# A nanobody against an EfeO-type cupredoxin-like domain

A loop phenylalanine, with an aspartate beside it and several glutamates on nearby strands, marks the site studied here. The target is a bacterial EfeO-type cupredoxin-like domain-containing protein, and the binder is a nanobody of 118 residues. Every structure and every statement about binding below comes from computation, not from experiment.

Target sequence: MRRIVVALLSTCSLMASADDLLTFRVELNDGKVTPTRIEAPAKTKFKLILVNKGKSPAEFESLPLRKEKVLAPGVESFVVIQGVSAGEYIFFDDFHPQARGVIVVK

Starting nanobody: EVQLVESGGGLVQPGGSLTLSCAASGFTIKFYIMAWYRQAPGKKRELVAGVTVSGFTAYMDSVKGRFTISRDNAKNSVYLQMNSLRAEDTAVYYCAAKRRGRRSSWYWGQGTLVTVSS

Computed backbone of the complex, before any changes:
């Protein structure tokens, strides 16, 4: 039980330990993005839960984060962002050109 | 000049099949997200199917399992295989293209009419 101590850091990573990962939620809804702004800490791994609440296909894509996830209507998925330096990381729903947001890392 | 030219529309009976084609010129589709939209009389244009630069596909619920979008980057073309057609699928079908990961508008083709009727 002792090594128990820190299974925390291996939580969501290698093997489905307890999930202590900082988590944000992004909802895509036929061209609407909620929220349009997420604030995250620098050099910290975090998870984005992605949900397509719309009736049409959606795609989360951020080129600066090198993340892409296609979502059929009603589907929930996720991406994990490794720690990145401070900055603004734009993302889009590429199937709905007006749908964009930003992850502000400080 | 950037162009998207659709073909393959026509009159088909309910339960029938059609293959729509979209030939692109003036750019390579390799770096573009490609999609099929449709517009029925008096209705808004709606996204039917999309295929990403990486080749992932997604569909609106009402066509899933009946329609298949595909891209052929070597032929600079996109296709929509439509099976088990229904009267509700009657519309003008538009091919569309946009660059990935940026704020940009769709480029549109002129459309091809699909009529599903006895």

Residues are numbered sequentially along each chain, without an antibody numbering scheme. In the starting model, target Phe95 is surrounded by binder Ile33, Leu47, Thr52 and Trp106. CDR2 lies against target Pro57, Glu68 and Val70, while CDR3 reaches target Glu61, Glu68 and Asp94. Each variant is compared with the parent sequence, meaning the best design up to that point.

## Ser105Glu

With glutamate at CDR3 position 105, the nanobody is predicted to bind more weakly. Neither side chain holds a steady contact with the target, so the contacts do not explain the loss. Serine stays.

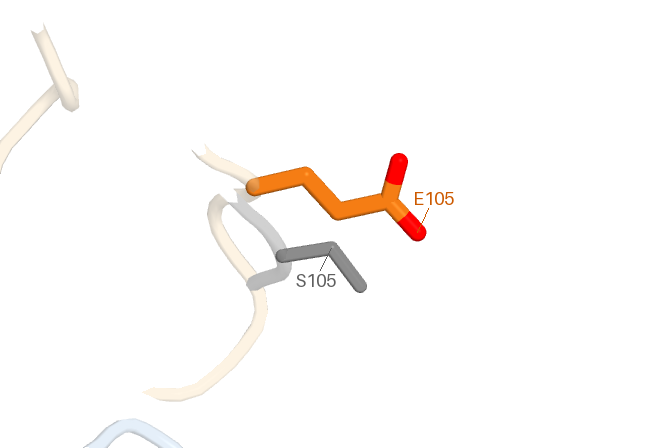
Ser105Glu, with the old side chain in gray and the new in orange; target residues, blue in close-ups, are too distant to appear here. Throughout, dashed lines are the polar contacts of just the one model drawn; the text follows the consensus of the predictions, so the two can differ.

## Arg100Gly

Removing this CDR3 side chain is predicted to be severely damaging. Binder Arg100 rests against target Glu61 and forms salt bridges with both Glu61 and Glu68, whereas the glycine variant cannot be placed reliably on the target. The arginine appears to anchor the loop between these acidic groups, and it is retained.

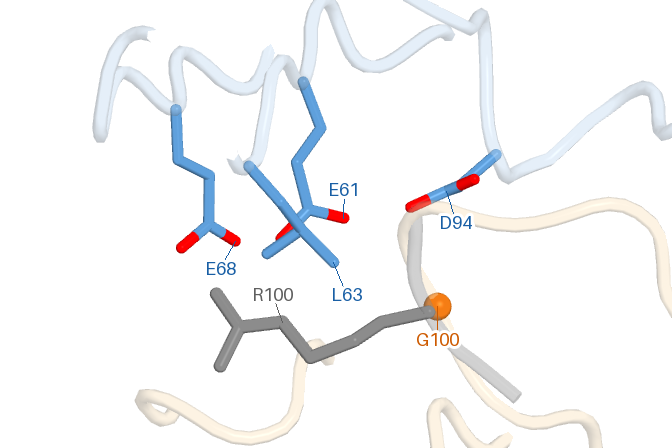
Arg100Gly beside target Glu61, Leu63, Glu68 and Asp94.

## Ser54Val

This CDR2 variant is predicted to bind more weakly and is set aside. Binder Ser54 hydrogen-bonds to target Glu68, but valine has no hydroxyl and only grazes that residue. Binder Thr52 also loses its packing against target Phe95. A nonpolar group is probably a poor exchange for a hydrogen-bond donor beside a carboxylate.

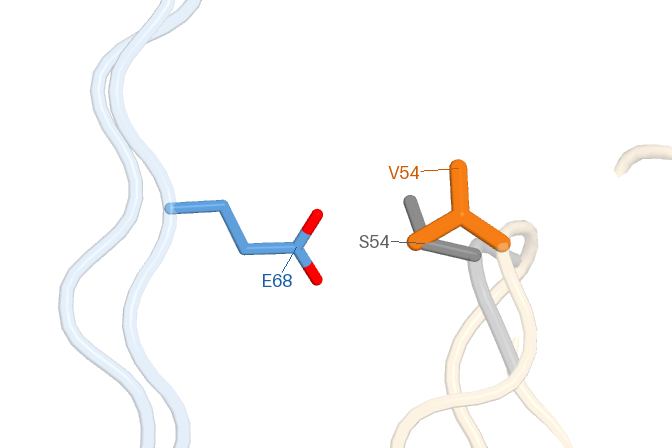
Ser54Val next to target Glu68.

## Arg100Pro

Proline at CDR3 position 100 is predicted to be damaging. The arginine's salt bridges give way to faint contacts with target Glu61, Leu63 and Asp94. In addition, binder Leu47 leaves target Ser56, and binder Lys98 loses its hydrogen bond to the target Asp94 backbone. Lost charge pairing is again the likely cause, although the contacts do not show why proline costs less than glycine. Arginine stays.

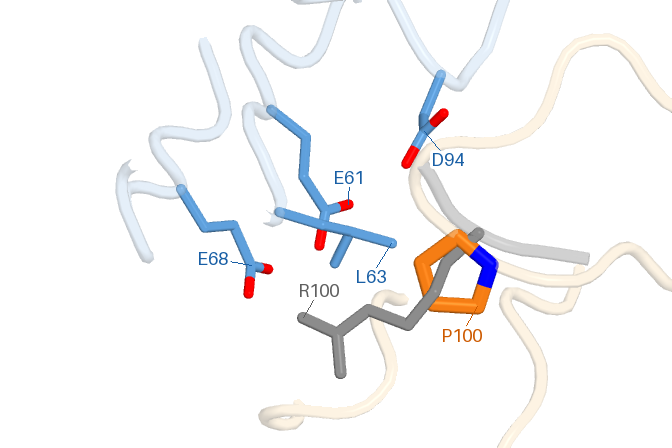
Arg100Pro with target Glu61, Leu63, Glu68 and Asp94.

## Gly101Arg

The variant with arginine at CDR3 position 101 is predicted to bind far more weakly and is dropped. Binder Gly101 hydrogen-bonds through its backbone to target Asp94, and after the substitution no dependable binding geometry emerges. A positive charge might seem suited to this acidic surface, but the close approach of the backbone may leave no room for a large side chain.

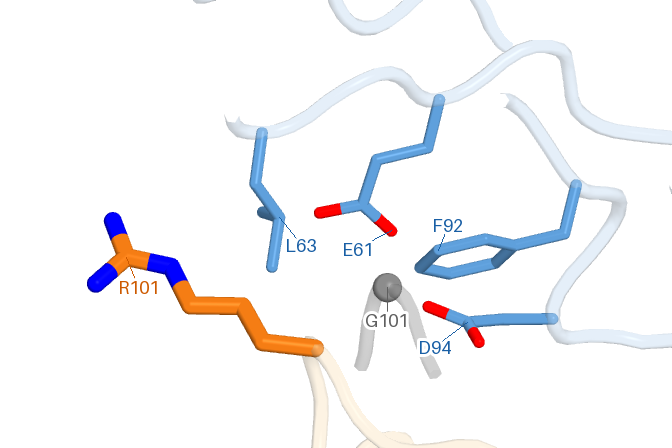
Gly101Arg among target Glu61, Leu63, Phe92 and Asp94.

## Thr52His

Histidine at CDR2 position 52 is predicted to be damaging. Threonine hydrogen-bonds to target Glu68 and lies against Phe95, while histidine bonds to target Glu59 and leans on Val70.

The effects spread. Binder Ala58 and Arg102 gain packing with target Ala72 and Phe92, respectively, and binder Arg103 moves away from the like charge of target Arg100. However, the hydrogen bonds from binder Ser54 to target Glu68 and from binder Lys98 to the target Asp94 backbone disappear. The new contacts apparently fail to repay those losses, and threonine is kept.

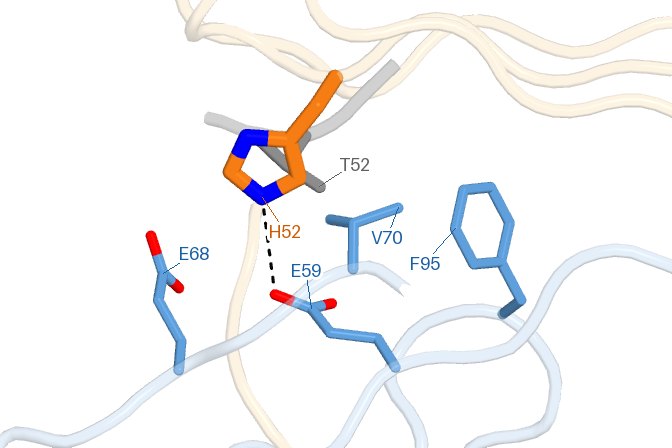
Thr52His with target Glu59, Glu68, Val70 and Phe95.

## Gly50Met

With methionine at CDR2 position 50, the nanobody is predicted to bind much more weakly. Glycine just brushes target Phe95, and the variant has no reliable placement. A long side chain probably intrudes on the space that receives the target's aromatic ring. Glycine remains.

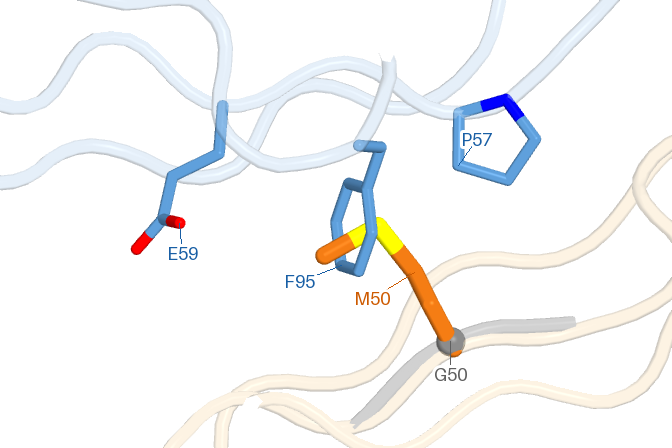
Gly50Met, laid onto the earlier design's pose, with target Pro57, Glu59 and Phe95.

## Ile33Thr

This CDR1 variant is predicted to bind far more tightly. Isoleucine sits against target Asp94 and Phe95. Threonine preserves both contacts and adds a hydrogen bond to Asp94, although binder Lys98 loses its bond to that residue's backbone.

Both side chains branch at the beta carbon, but threonine offers a hydroxyl alongside its methyl group. That dual character plausibly suits a spot where a carboxylate adjoins an aromatic ring. Ile33Thr enters the parent sequence.

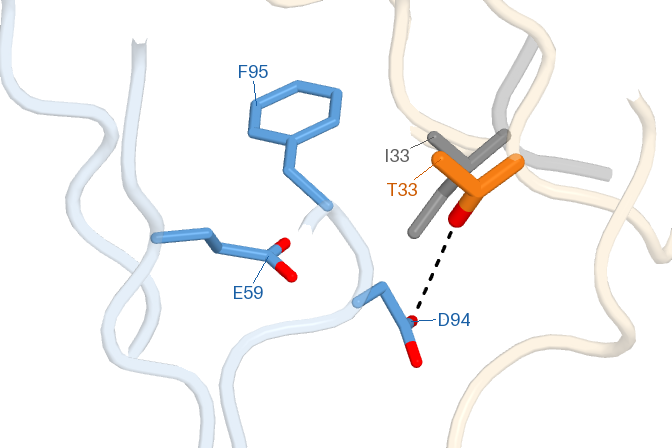
Ile33Thr against target Glu59, Asp94 and Phe95.

## Arg102Gly

Glycine at CDR3 position 102 is predicted to be advantageous. The arginine has no lasting partner, whereas glycine lightly touches target Asp94, Pro97 and Arg100. The binder's own Arg100 also gains packing against target Leu63. Shedding an unused side chain and freeing the backbone may let the loop settle closer. The parent sequence now carries Ile33Thr+Arg102Gly.

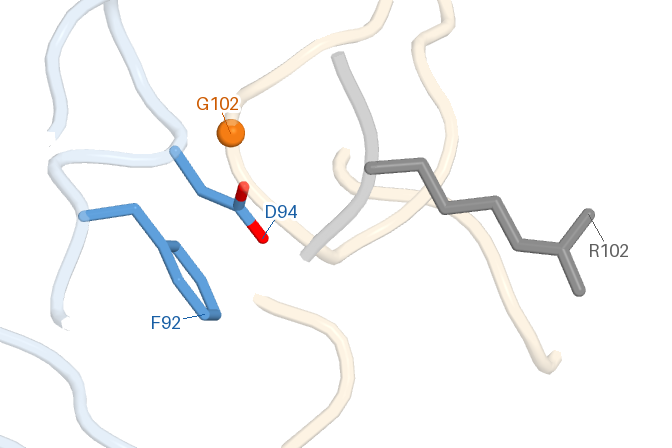
Arg102Gly, with the old binder laid onto the new pose, near target Phe92 and Asp94.

## Ser105Glu with Ile33Thr+Arg102Gly

In this parent sequence, Ser105Glu is predicted to be tolerated, with no real gain. Serine now skims target Pro97, and glutamate packs against it. The same substitution is predicted to be damaging in the starting nanobody, so its effect seems to depend on the surrounding sequence. It is not adopted.

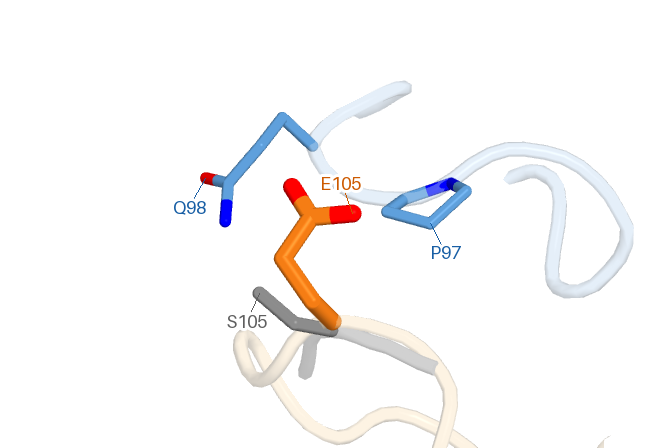
Ser105Glu beside target Pro97 and Gln98.

## Ser104Gln

Predicted binding is essentially unchanged by glutamine at CDR3 position 104. Both side chains make only glancing contact with target Pro97, and new packing between binder Ala58 and target Val70 brings no evident benefit. The parent sequence stands.

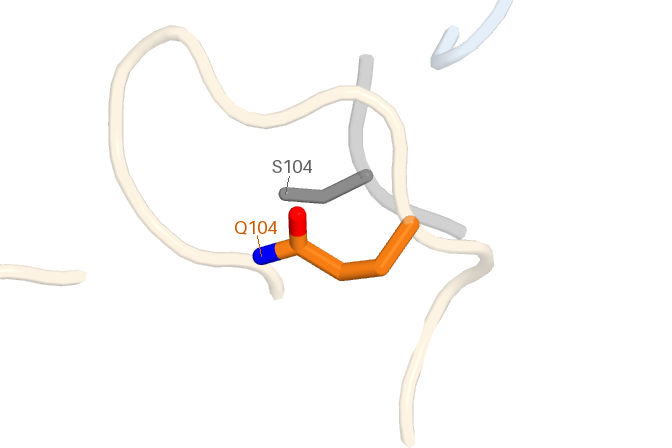
Ser104Gln, with no target residue near enough to be drawn.

## Ser104Phe

Phenylalanine at the same position is predicted to be tolerated. It grazes target Gln98 as well as Pro97 but settles on neither. An aromatic ring generally helps when it buries surface, and it seems to find little to cover here. Serine is kept.

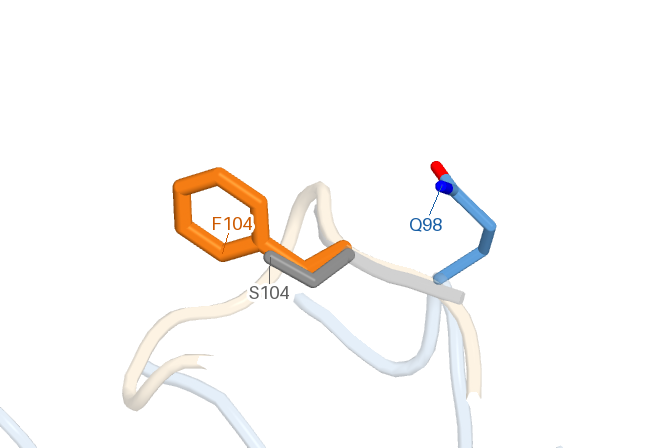
Ser104Phe near target Gln98.

## Ala58Tyr

This CDR2 substitution is predicted to be strongly damaging. Alanine fits against target Pro57, while tyrosine meets target Leu63, Pro64 and Ile90 in a different binding orientation. The ring probably cannot fit the original interface, so its new contacts are best read as a sign of displacement. The variant is discarded.

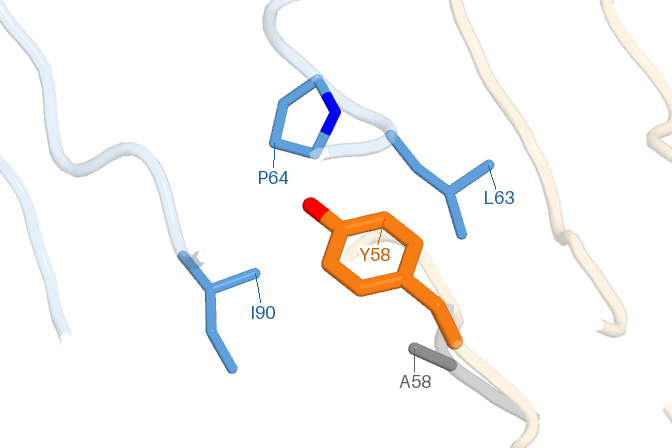
Ala58Tyr, with the old binder laid onto the new pose, beside target Leu63, Pro64 and Ile90.

## Arg100Tyr

With tyrosine at CDR3 position 100, the nanobody is predicted to bind far more weakly. In the parent sequence, the arginine pairs with target Glu61 and Glu68 and lies against Leu63 and Phe92. Tyrosine keeps those nonpolar contacts, and both touches and hydrogen-bonds to Glu61, but it forms no salt bridge. Since the packing survives, this is the clearest suggestion that the position needs a positive charge. Arginine is retained.

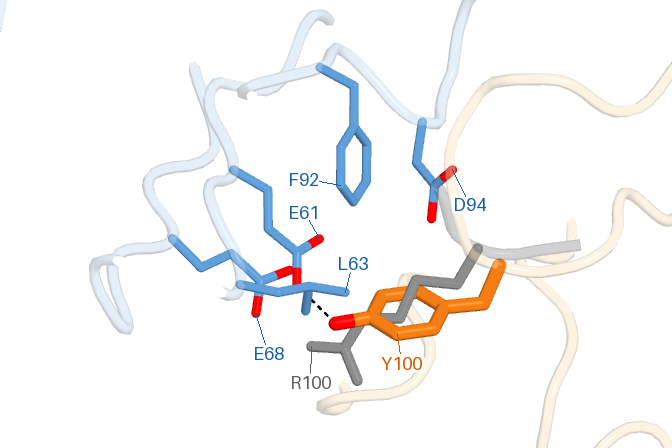
Arg100Tyr among target Glu61, Leu63, Glu68, Phe92 and Asp94.

## Gly101Phe

Phenylalanine at CDR3 position 101 is predicted to be severely damaging. Glycine's backbone bonds to target Asp94, while this variant, like Gly101Arg, yields no trustworthy placement. Similar results from a charged and an aromatic residue point to limited space, or to a backbone conformation that favors glycine. The parent sequence is unchanged.

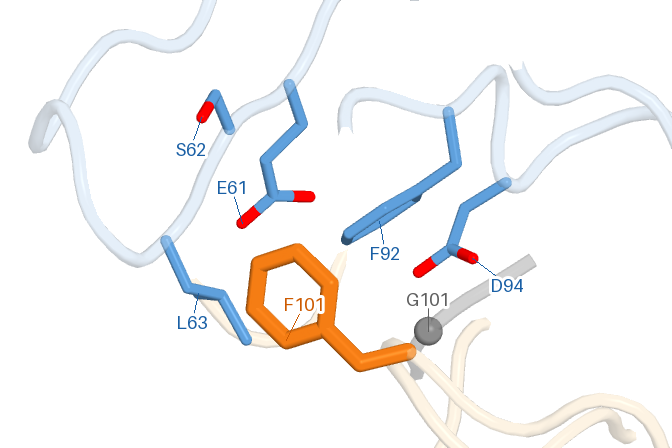
Gly101Phe, laid onto the earlier design's pose, with target Glu61, Ser62, Leu63, Phe92 and Asp94.

## Ser104Trp

The tryptophan variant is predicted to bind about as tightly as the parent sequence. Serine skims target Pro97, and even this much larger side chain only brushes Pro97 and Gln98. Position 104 of CDR3 appears to lie at the rim of the interface, where size matters little. Serine stays.

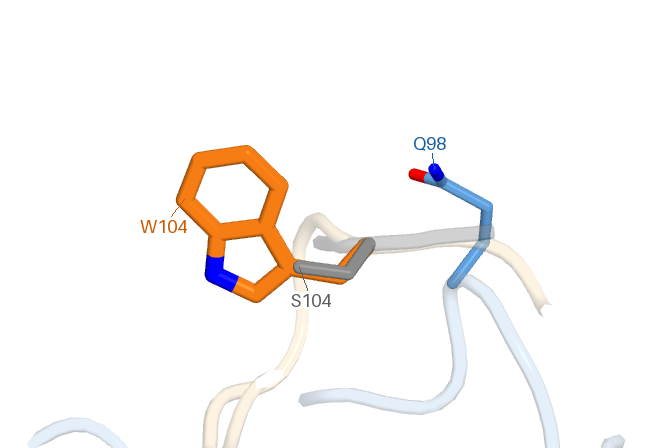
Ser104Trp near target Gln98.

## Phe56Tyr

Adding a hydroxyl to this CDR2 ring is predicted to be tolerated. Phenylalanine and tyrosine both rest on target Glu68 and Val70, and no new hydrogen bond to the target appears. The shared ring presumably does the work, and phenylalanine is kept.

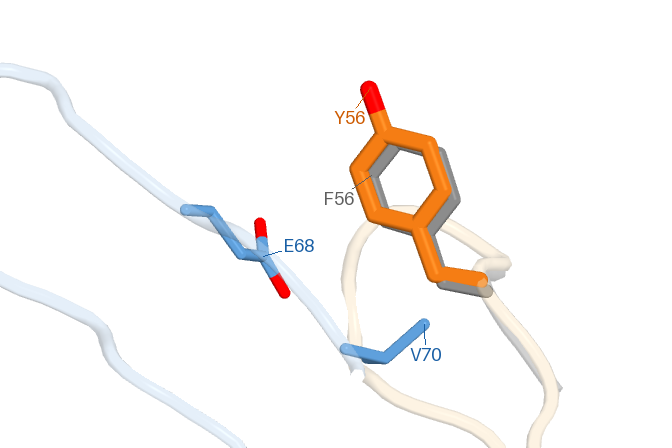
Phe56Tyr against target Glu68 and Val70.

## Ser105Ala

Alanine at CDR3 position 105 is predicted to be neutral and is not carried forward. Like serine, it has only marginal contact with target Pro97, which suggests that the serine hydroxyl contributes little.

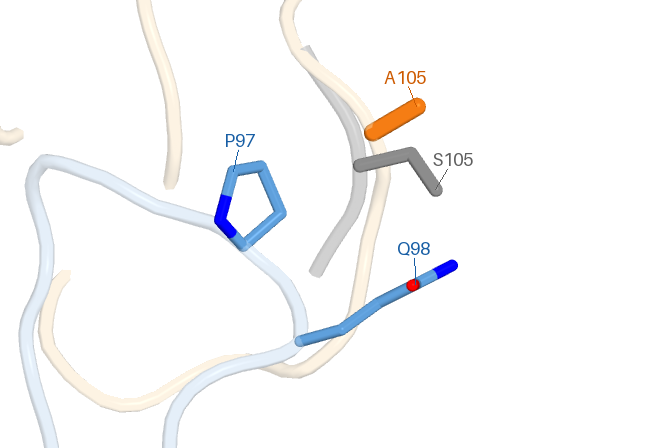
Ser105Ala beside target Pro97 and Gln98.

## Ala58Gly

With glycine at CDR2 position 58, the nanobody is predicted to bind more tightly. Alanine's packing against target Pro57 is replaced by light contacts with Pro57, Val70 and Phe95. These alone do not explain the gain. Together with the tyrosine result, they suggest a close fit in which removing even a methyl group helps the surfaces meet. Ala58Gly is carried forward.

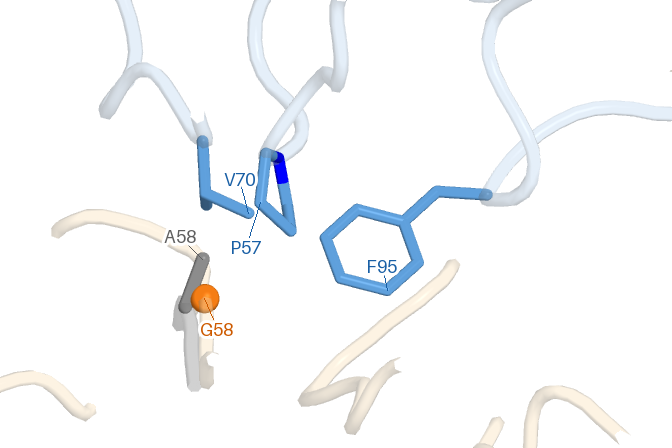
Ala58Gly with target Pro57, Val70 and Phe95.

## Ile33Thr+Ala58Gly+Arg102Gly

The best design overall combines these three substitutions. It is predicted to bind far more tightly than the starting nanobody, and its interface is modelled with confidence.

Final nanobody: EVQLVESGGGLVQPGGSLTLSCAASGFTIKFYTMAWYRQAPGKKRELVAGVTVSGFTGYMDSVKGRFTISRDNAKNSVYLQMNSLRAEDTAVYYCAAKRRGGRSSWYWGQGTLVTVSS

In this model, binder Lys98 has both its salt bridge to target Asp94 and its hydrogen bond to that residue's backbone. The backbones of binder Gly102 and Arg103 hydrogen-bond to target Gln98, although binder Arg103 still lies close to the like charge of target Arg100.

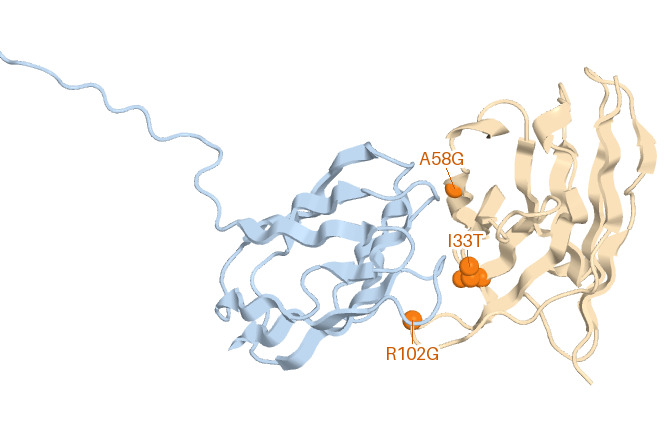
The whole final complex, with the target in pale blue, the binder in pale orange, and Ile33Thr, Ala58Gly and Arg102Gly as orange spheres.

## What this target wants from a binder

The predictions favor a binder that surrounds target Phe95 while supplying partners for the nearby carboxylates. Target Glu61 and Glu68 call for arginine at binder position 100, and Glu68 also takes hydrogen bonds from the small hydroxyl residues Thr52 and Ser54. Target Asp94 is served by binder Lys98, the backbone of Gly101, and a threonine at position 33 that both packs and hydrogen-bonds.

Either phenylalanine or tyrosine suits binder position 56. Binder Leu47 and Trp106 provide nonpolar packing around target Phe95, though no variant tests them. Glycine is favored at binder positions 50, 58, 101 and 102, probably because it allows a close approach.

The predictions disfavor bulky side chains at binder positions 50, 58 and 101, loss of the charge at 100, histidine at 52 and valine at 54. Positions 104 and 105 offer no predicted gain from the residues tried, and glutamate at 105 can be a liability, depending on the rest of the sequence.